# Side-chain swaps in a nanobody against a cupin protein

The target was a cupin domain-containing protein from Bacillota.

Target sequence: MTNYNADYYIEKLGLQPHYEGGWYKFIWKTDKEIPKSILGNAYSGDRPSATVIFYLLKAGETSAWHKLRSAEIWFWHAGGSLKMILGGSGKLPNKEKEIILGNKIDKGQQFQAIVPADVWQTSTPCVGEDFVLVSCVVSPGFHVDEFLFPEK

Starting nanobody, numbered sequentially: QVQLVESGGGLVQAGGSLRLSCAASGFTGSILSMAWYRQAPGKEREWVAAIYILEEDIRYADSVKGRFTISRDNAKNTVYLQMNSLKPEDTAVYYCNVRLGYIGRPRKDYWGQGTQVTVSA

Structure prediction before any mutation:
């Protein structure tokens, strides 16, 4: 079997730099939208019910601390293990929970992780890993207006 | 230094068409959205259409749906507004807006100088 590296996936999948860090490719969004009147004032407009991307982090790269108004599911695909830290829902992130994504389930790694709405998150490949490739599903669908970095 | 250069405005009779363009250059950070706004004399600036880059999403104001089409050339960092079936009420200065994002910093909006669109009855 061929072991592909990060650069292969970046090129083959057409990944581009992401605003939070790392590399992404938009895959798909639902055709139907949820009206803003249902979503509420936390959202600036209508949203698809879900959006899906590929996402990749190389060694040393970080998905910077951020929060989404929507929930997000990370699905592990390839590479090494990834450390995710959840930082609660306060004004600033405080490390509250650590999740390791990967395929070594006998060591407590998970194929997927759920980040609840309004919970701070950050992720990076575990020390010694070359890269990690995942998919991310956001529901209600991703929009940058519902993406927040911490403010000092 | 961020520069936004708009072109394509002019005088056209009702029912006619114009194509606006706006080329962005000199920026750092990530383009989050590219948009068109307009301002008629004595009125507030109003949003017309936008492309949201990360979302791969395109939105239109109700007043222009079906008549205007926004599009983008990724290689040239240029946004276009194809305006068909123009009406006198579309008369305005049209502004290009680009929103840039930076990791860990507030987003910033940049505006072009505007291009005049005049639709005669």
């Amino acid at each position: 079997m061929t072991n592909y590296n990060a650069d292969y996936y970046i090129e083959k999948l057409g990944l581009q730099p992401h605003y939070e860090g790392g590399w992404y490719k938009f895959i798909w969004k639902t055709d139907k939208e949820i009206p803003k009147s249902i979503l509420g004032n936390a959202y600036s407009g209508d949203r698809p019910s879900a959006t899906v991307i590929f996402y990749l982090l190389k060694a040393g790269e970080t998905s910077a601390w951020h929060k989404l108004r929507s929930a997000e599911i990370w699905f592990w695909h390839a590479g090494g293990s990834l450390k995710m830290i959840l930082g609660g829902s306060g004004k600033l992130p405080n490390k509250e929970k650590e999740i390791i994504l990967g395929n070594k389930i006998d060591k407590g790694q998970q194929f997927q992780a759920i980040v609840p709405a309004d919970v701070w998150q950050t992720s990076t490949p575990c020390v010694g890993e070359d890269f990690v490739l995942v998919s991310c599903v956001v529901s209600p669908g991703f929009h940058v207006d519902e993406f927040l970095f911490p403010e000092k | 230094q961020v520069q936004l250069v708009e072109s394509g405005g002019g005088l056209v009779q009702a029912g006619g068409s114009l194509r606006l363009s706006c080329a962005a250059s000199g920026f750092t950070g990530s383009i989050l959205s590219m948009a068109w706004y307009r301002q008629a004399p004595g009125k507030e600036r109003e949003w017309v259409a936008a492309i949201y880059i990360l979302e791969e999403d395109i939105r239109y104001a109700d007043s222009v749906k079906g008549r205007f089409t926004i599009s983008r050339d990724n290689a040239k960092n240029t946004v276009y507004l194809q305006m068909n079936s123009l009406k006198p009420e579309d008369t305005a200065v049209y502004y290009c807006n680009v929103r840039l994002g930076y990791i860990g910093r507030p987003r910033k909006d940049y505006w072009g100088q505007g291009t005049q669109v005049t639709v005669s009855a």

All structures and effects on binding described here came from computation, and none was measured.

1. The first variant carried Arg105→Glu in the nanobody's CDR3 loop, where arginine only grazed target Tyr19 and Phe149. Computed binding was essentially unchanged, and the starting design was retained. Glutamate made the same marginal contacts, suggesting that charge mattered little here.

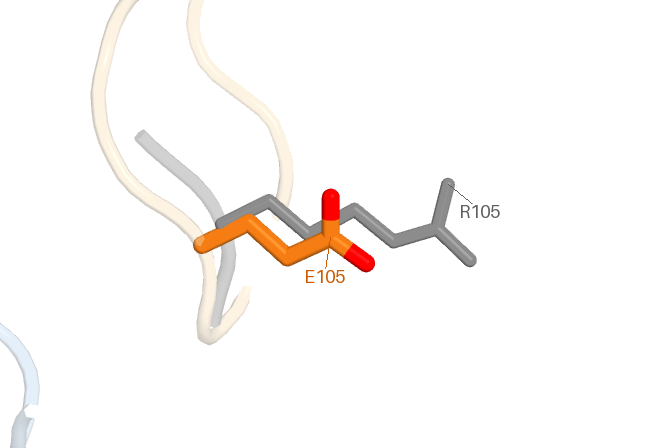
Arg105→Glu, with the old side chain gray and the new one orange; target residues, blue in other close-ups, are too distant to appear. In every panel, a dashed line is a polar contact in that particular model; a bond that most other predictions lack is treated as absent in the text.

2. Asp57→Ser in CDR2 was combined with Arg107→Gln in CDR3. Asp57 had formed a salt bridge with target Lys29, while Arg107 had packed against target Val144 and hydrogen-bonded to Tyr19 and the Val144 and Phe147 backbones. The pair scored about level with the start and was not kept. Ser57 lost the bridge, and Gln107 retained only the Val144 interactions. Nearby, binder Pro106 gained contact with target Glu151, while binder Ile103 left target Phe149.

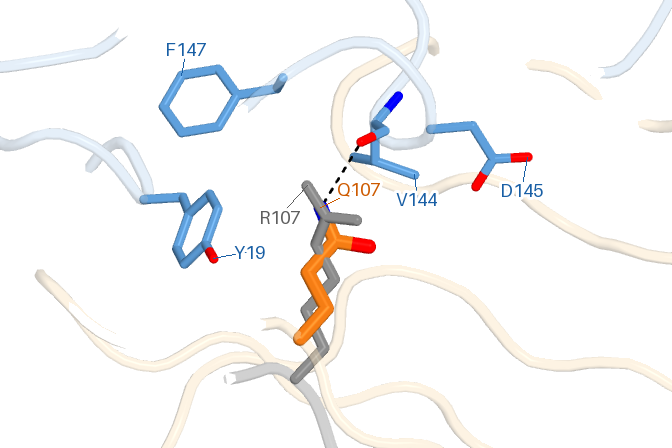
Arg107→Gln with target Tyr19, Val144, Asp145 and Phe147.

3. Ile53→Pro changed a CDR2 residue that brushed target Tyr24, and Arg107→Pro replaced the arginine engaging target Tyr19, Val144 and Phe147. Together they were predicted to impair binding. Pro53 remained peripheral, Pro107 made no lasting contact, and binder Ile103 traded target Phe149 for Tyr19. Proline's inability to donate hydrogen bonds probably mattered at 107, although either proline could have strained its loop.

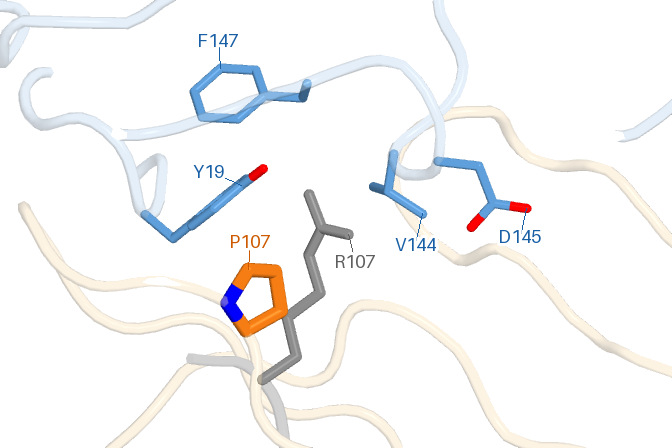
Arg107→Pro with target Tyr19, Val144, Asp145 and Phe147.

4. Ile53→Leu, at the fringe of target Tyr24, accompanied Glu55→Thr in CDR2. Glu55 had rested against target Phe142 and His143 and hydrogen-bonded to the Val144 backbone. The variant was inferior by the score. Leu53 stayed marginal, while Thr55 met target Phe26 and Phe142 without that hydrogen bond, perhaps being too short to reach. Binder Ile103 also lost target Phe149.

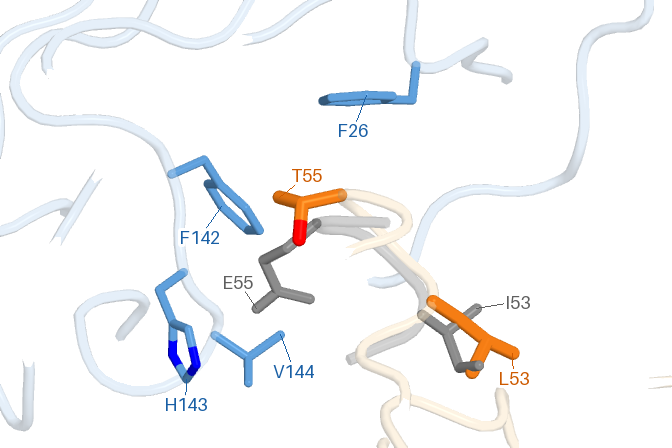
Glu55→Thr and Ile53→Leu with target Phe26, Phe142, His143 and Val144.

5. Asp57→Ser, this time alone, replaced the partner of target Lys29. Computed binding went down. Serine hardly reached the lysine, and binder Ile103 left target Phe149. New packing of binder Leu54 on target His18 and binder Pro106 on target Glu151 apparently could not replace the salt bridge. By comparison, Gln107 may have offset this cost in variant 2.

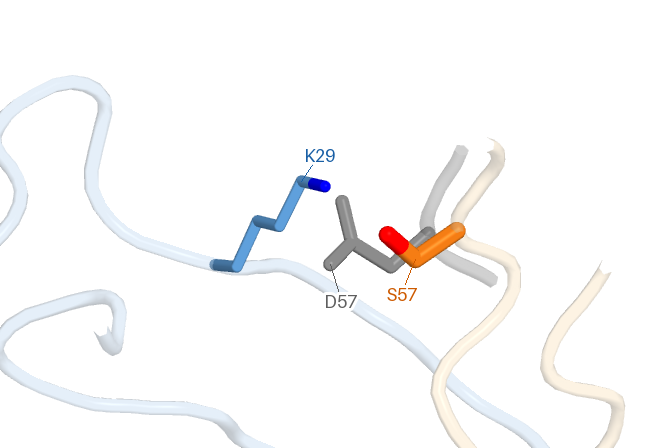
Asp57→Ser with target Lys29.

6. Leu32→Ile altered a CDR1 side chain lying against target Tyr19 and Val144. The swap was expected to hurt binding. Isoleucine kept both partners, while binder Leu54 gained target His18 and binder Ile103 lost target Phe149. These contacts offered no clear explanation, though branching nearer the backbone may have fitted less well.

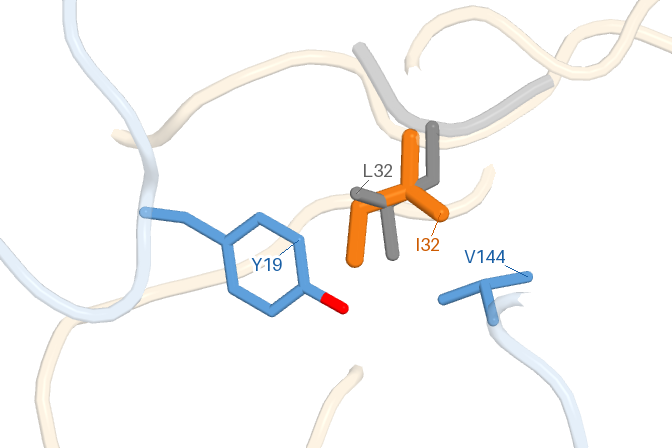
Leu32→Ile with target Tyr19 and Val144.

7. Leu54→Trp in CDR2 came with Gly101→Met in CDR3. Leu54 had nestled among target Tyr19, Tyr24 and Phe142, whereas Gly101 had only skimmed Tyr19. Computed binding went down sharply. The nanobody could not be placed reliably, so its new contacts were unknown. Added bulk at either position may have crowded the interface.

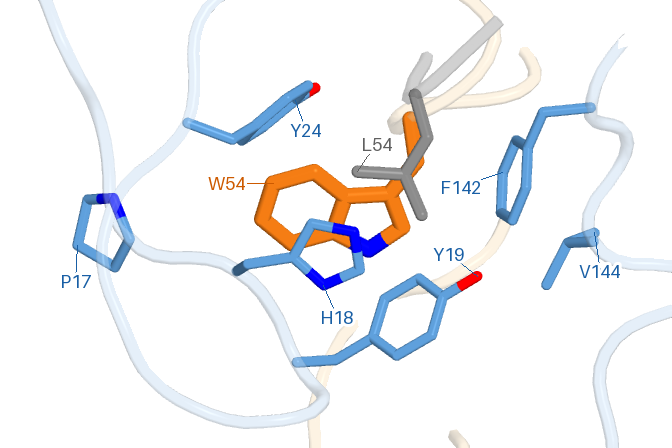
Leu54→Trp with target residues including Tyr19, Tyr24 and Phe142.

8. Glu55→Trp and Arg59→Ser both changed CDR2. The glutamate had engaged target Phe142, His143 and the Val144 backbone, and the arginine had formed a salt bridge with target Glu33. This variant was far inferior by the score. No dependable model of the complex emerged. Lost polar pairing and an oversized ring were plausible causes, but could not be separated.

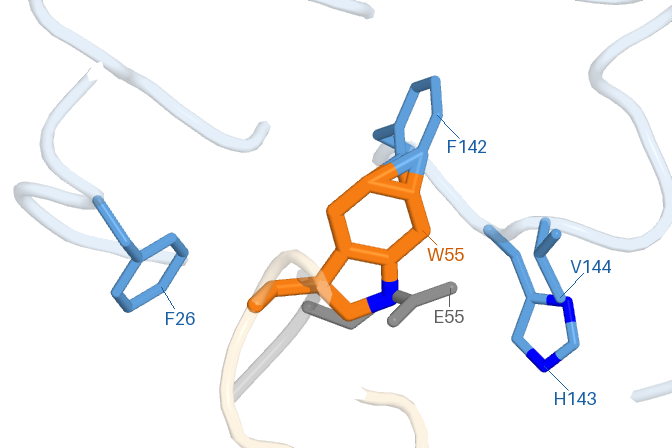
Glu55→Trp with target Phe26, Phe142, His143 and Val144.

9. Tyr102→Asn was paired with Arg107→Gln in CDR3. Tyr102 had lightly touched target Tyr19 and Phe149, while Arg107 had engaged target Tyr19, Val144 and Phe147. The pair was predicted to improve binding, and this became the best design so far. Asn102 remained peripheral. Gln107 packed against Tyr19 and Val144 and kept the hydrogen bond to the Val144 backbone. A compact neutral amide may have suited that partly hydrophobic site, but neither swap was tested alone.

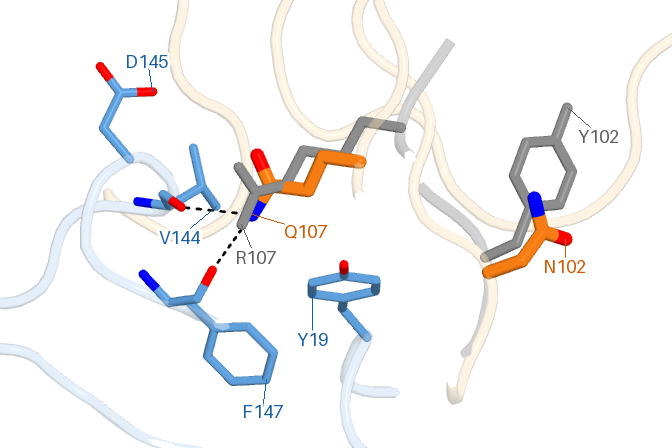
Arg107→Gln and Tyr102→Asn with target Tyr19, Val144, Asp145 and Phe147.

10. Leu54→Phe and Ile103→Leu were added to that design, in which Leu54 contacted target Tyr24 and Phe142, and Ile103 of CDR3 contacted target Glu20 and Phe149. The combination was expected to hurt and was dropped. Phe54 met target His18, Tyr19 and Tyr24 but lost Phe142. Leu103 kept its predecessor's partners, while binder Gln107 lost target Tyr19. The larger ring may have disturbed the aromatic patch, although Leu103 could have contributed.

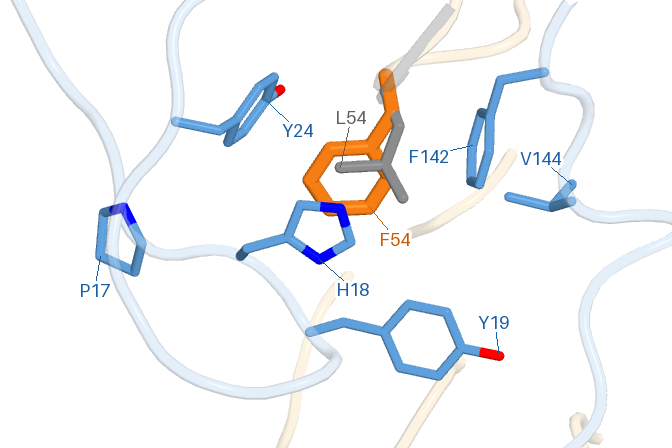
Leu54→Phe with target residues including His18, Tyr19, Tyr24 and Phe142.

11. Tyr52→Trp enlarged a CDR2 ring that leaned on target His143. Computed binding went up, so Trp52 joined Asn102 and Gln107 in the best design so far. Tryptophan preserved the packing and added a hydrogen bond to His143. Its indole, a broad ring bearing an NH donor, probably complemented the histidine in both shape and polarity.

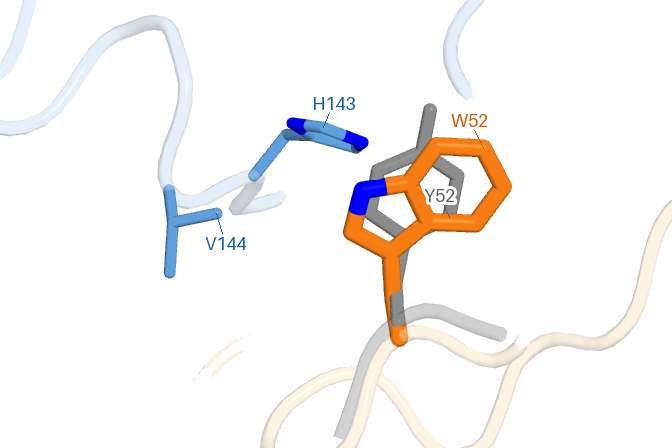
Tyr52→Trp with target His143 and Val144.

12. Leu54→Gln and Glu55→Leu came next. Leu54 now lay against target His18, Tyr24 and Phe142, and Glu55 still engaged target Phe142, His143 and the Val144 backbone. The swaps were predicted to impair binding severely, and no trustworthy binding arrangement was found. Reversing the nonpolar and polar character of these neighbours likely mismatched one or both sites.

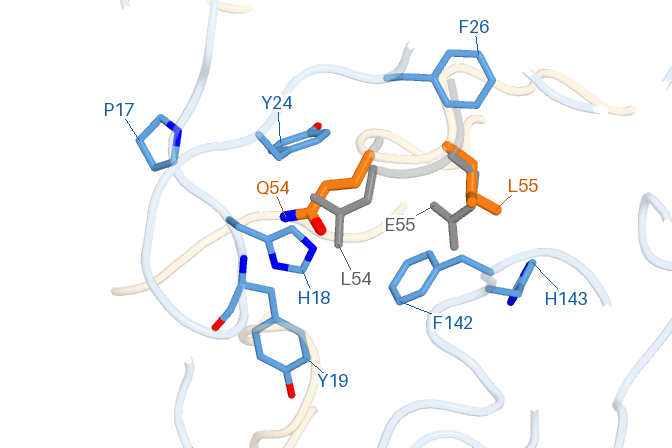
Leu54→Gln and Glu55→Leu, overlaid on the earlier design's pose, with target residues including His18, Tyr24, Phe142 and His143.

13. Leu54→Gln, beside target His18, Tyr24 and Phe142, was then combined with Glu56→Ser, at a CDR2 position resting on target Phe26. By the score, the result was inferior to the best design so far. Gln54 kept His18 and Tyr24 and hydrogen-bonded to the histidine, but lost Phe142. Ser56 still touched Phe26. The new bond apparently did not repay the lost hydrophobic contact, though shortening residue 56 may also have cost something.

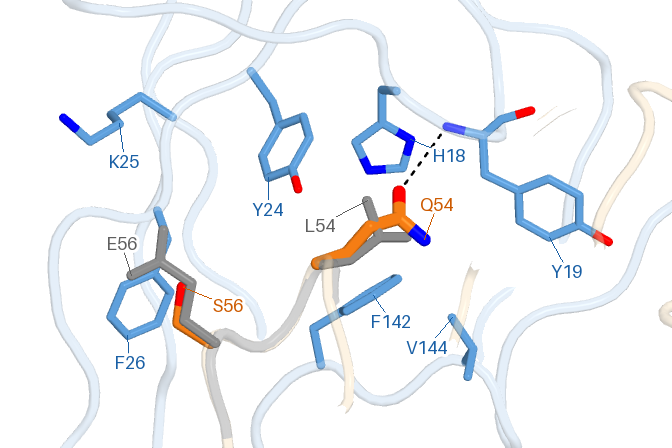
Leu54→Gln and Glu56→Ser with target residues including His18, Tyr24, Phe26 and Phe142.

14. Gly104→Ile added a side chain in CDR3, where glycine had scarcely touched target Phe149 and Pro150. Computed binding went down steeply. Ile104 found no stable partner, and the loop lost Arg105's backbone hydrogen bond to target Tyr19, Pro106's packing on target Glu151 and Gln107's packing on target Val144. Glycine probably permitted a loop shape that isoleucine could not adopt.

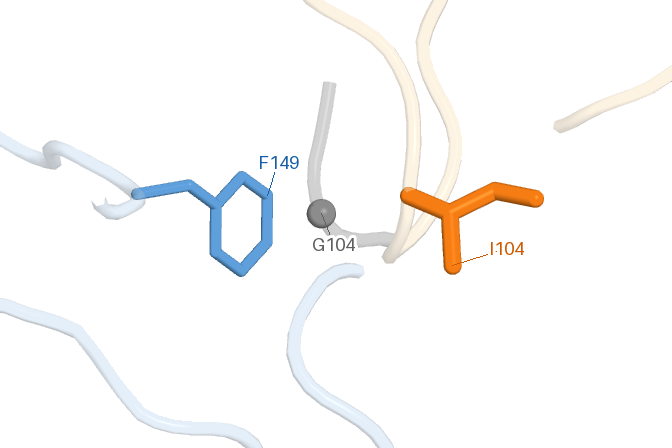
Gly104→Ile with target Phe149.

15. Leu32→Met replaced the leucine against target Tyr19 and Val144, while Glu55→Tyr replaced the glutamate against target Phe142, His143 and the Val144 backbone. The pair was expected to hurt greatly. The modelled complex was too uncertain to reveal contacts. Since every variant lacking Glu55 had fared poorly, its loss was a reasonable suspect, but methionine could not be cleared.

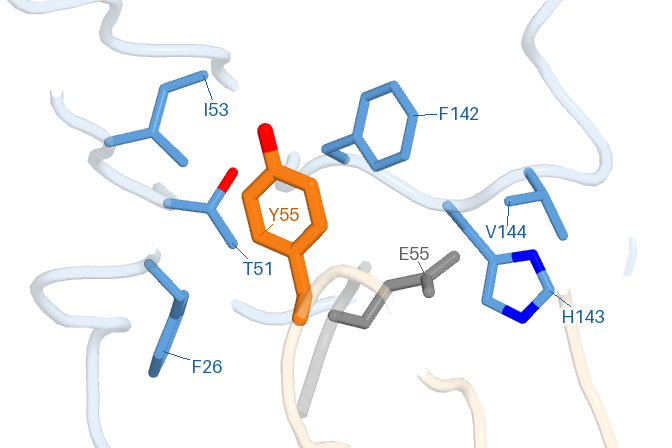
Glu55→Tyr with target residues including Phe26, Phe142, His143 and Val144.

16. Trp52→Asp and Ile103→Tyr changed the ring against target His143 and the aliphatic side chain against target Glu20 and Phe149. The variant was far inferior by the score. Asp52 hydrogen-bonded to His143 without packing on it. Tyr103 left Phe149, lying against target Glu20, Gly21 and Ala64 and bonding to the Thr62 backbone. Binder Leu54 and Gln107 gained contacts, but binder Arg59 lost its bridge to target Glu33, and binder Arg105 its bond to target Tyr19. Either swap may have shifted the interface.

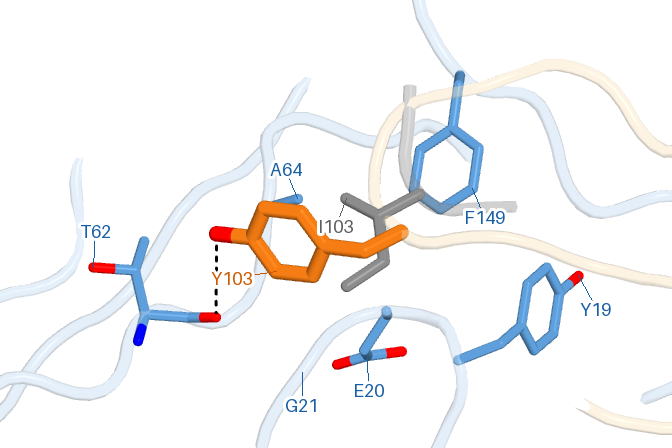
Ile103→Tyr with target residues including Glu20, Gly21, Thr62, Ala64 and Phe149.

The best design overall was variant 11, carrying Tyr52→Trp, Tyr102→Asn and Arg107→Gln. Its predicted binding was far better than that of the start, and its interface was modelled with moderate confidence.

Final sequence: QVQLVESGGGLVQAGGSLRLSCAASGFTGSILSMAWYRQAPGKEREWVAAIWILEEDIRYADSVKGRFTISRDNAKNTVYLQMNSLKPEDTAVYYCNVRLGNIGRPQKDYWGQGTQVTVSA

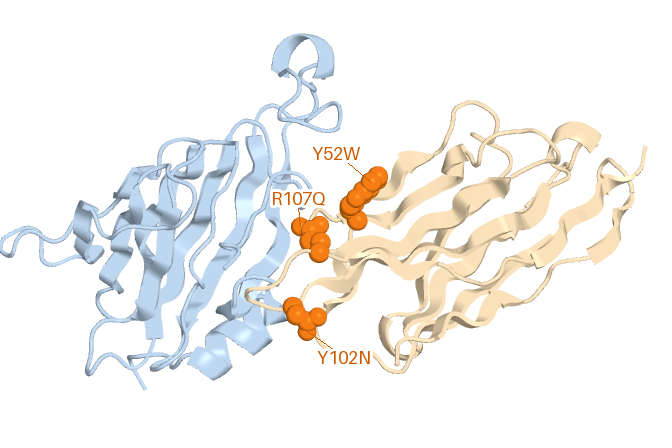
The final complex, with the target pale blue, the nanobody pale orange and side chains differing from the start as orange spheres.

The predictions favored a binder that covered the target's aromatic residues and hydrogen-bonded to its Val144 backbone. In CDR2, this meant tryptophan at 52 against target His143, leucine at 54 against target Tyr24 and Phe142, and glutamate at 55 reaching that backbone. Binder Leu32 and Gln107 shared target Tyr19 and Val144, while aliphatic Ile103 met target Glu20 and Phe149. Binder Asp57, Arg59 and Arg99 supplied opposite charges for target Lys29, Glu33 and Asp145, respectively.

Single swaps argued against removing the charge at binder position 57 or placing isoleucine at 32 or 104, where the original leucine and glycine were preferred. Paired swaps, with less certain attribution, favored small amides at 102 and 107 and cautioned against bulky or polar residues at 54, replacing Glu55, losing the ring at 52 and introducing proline at 53 or 107.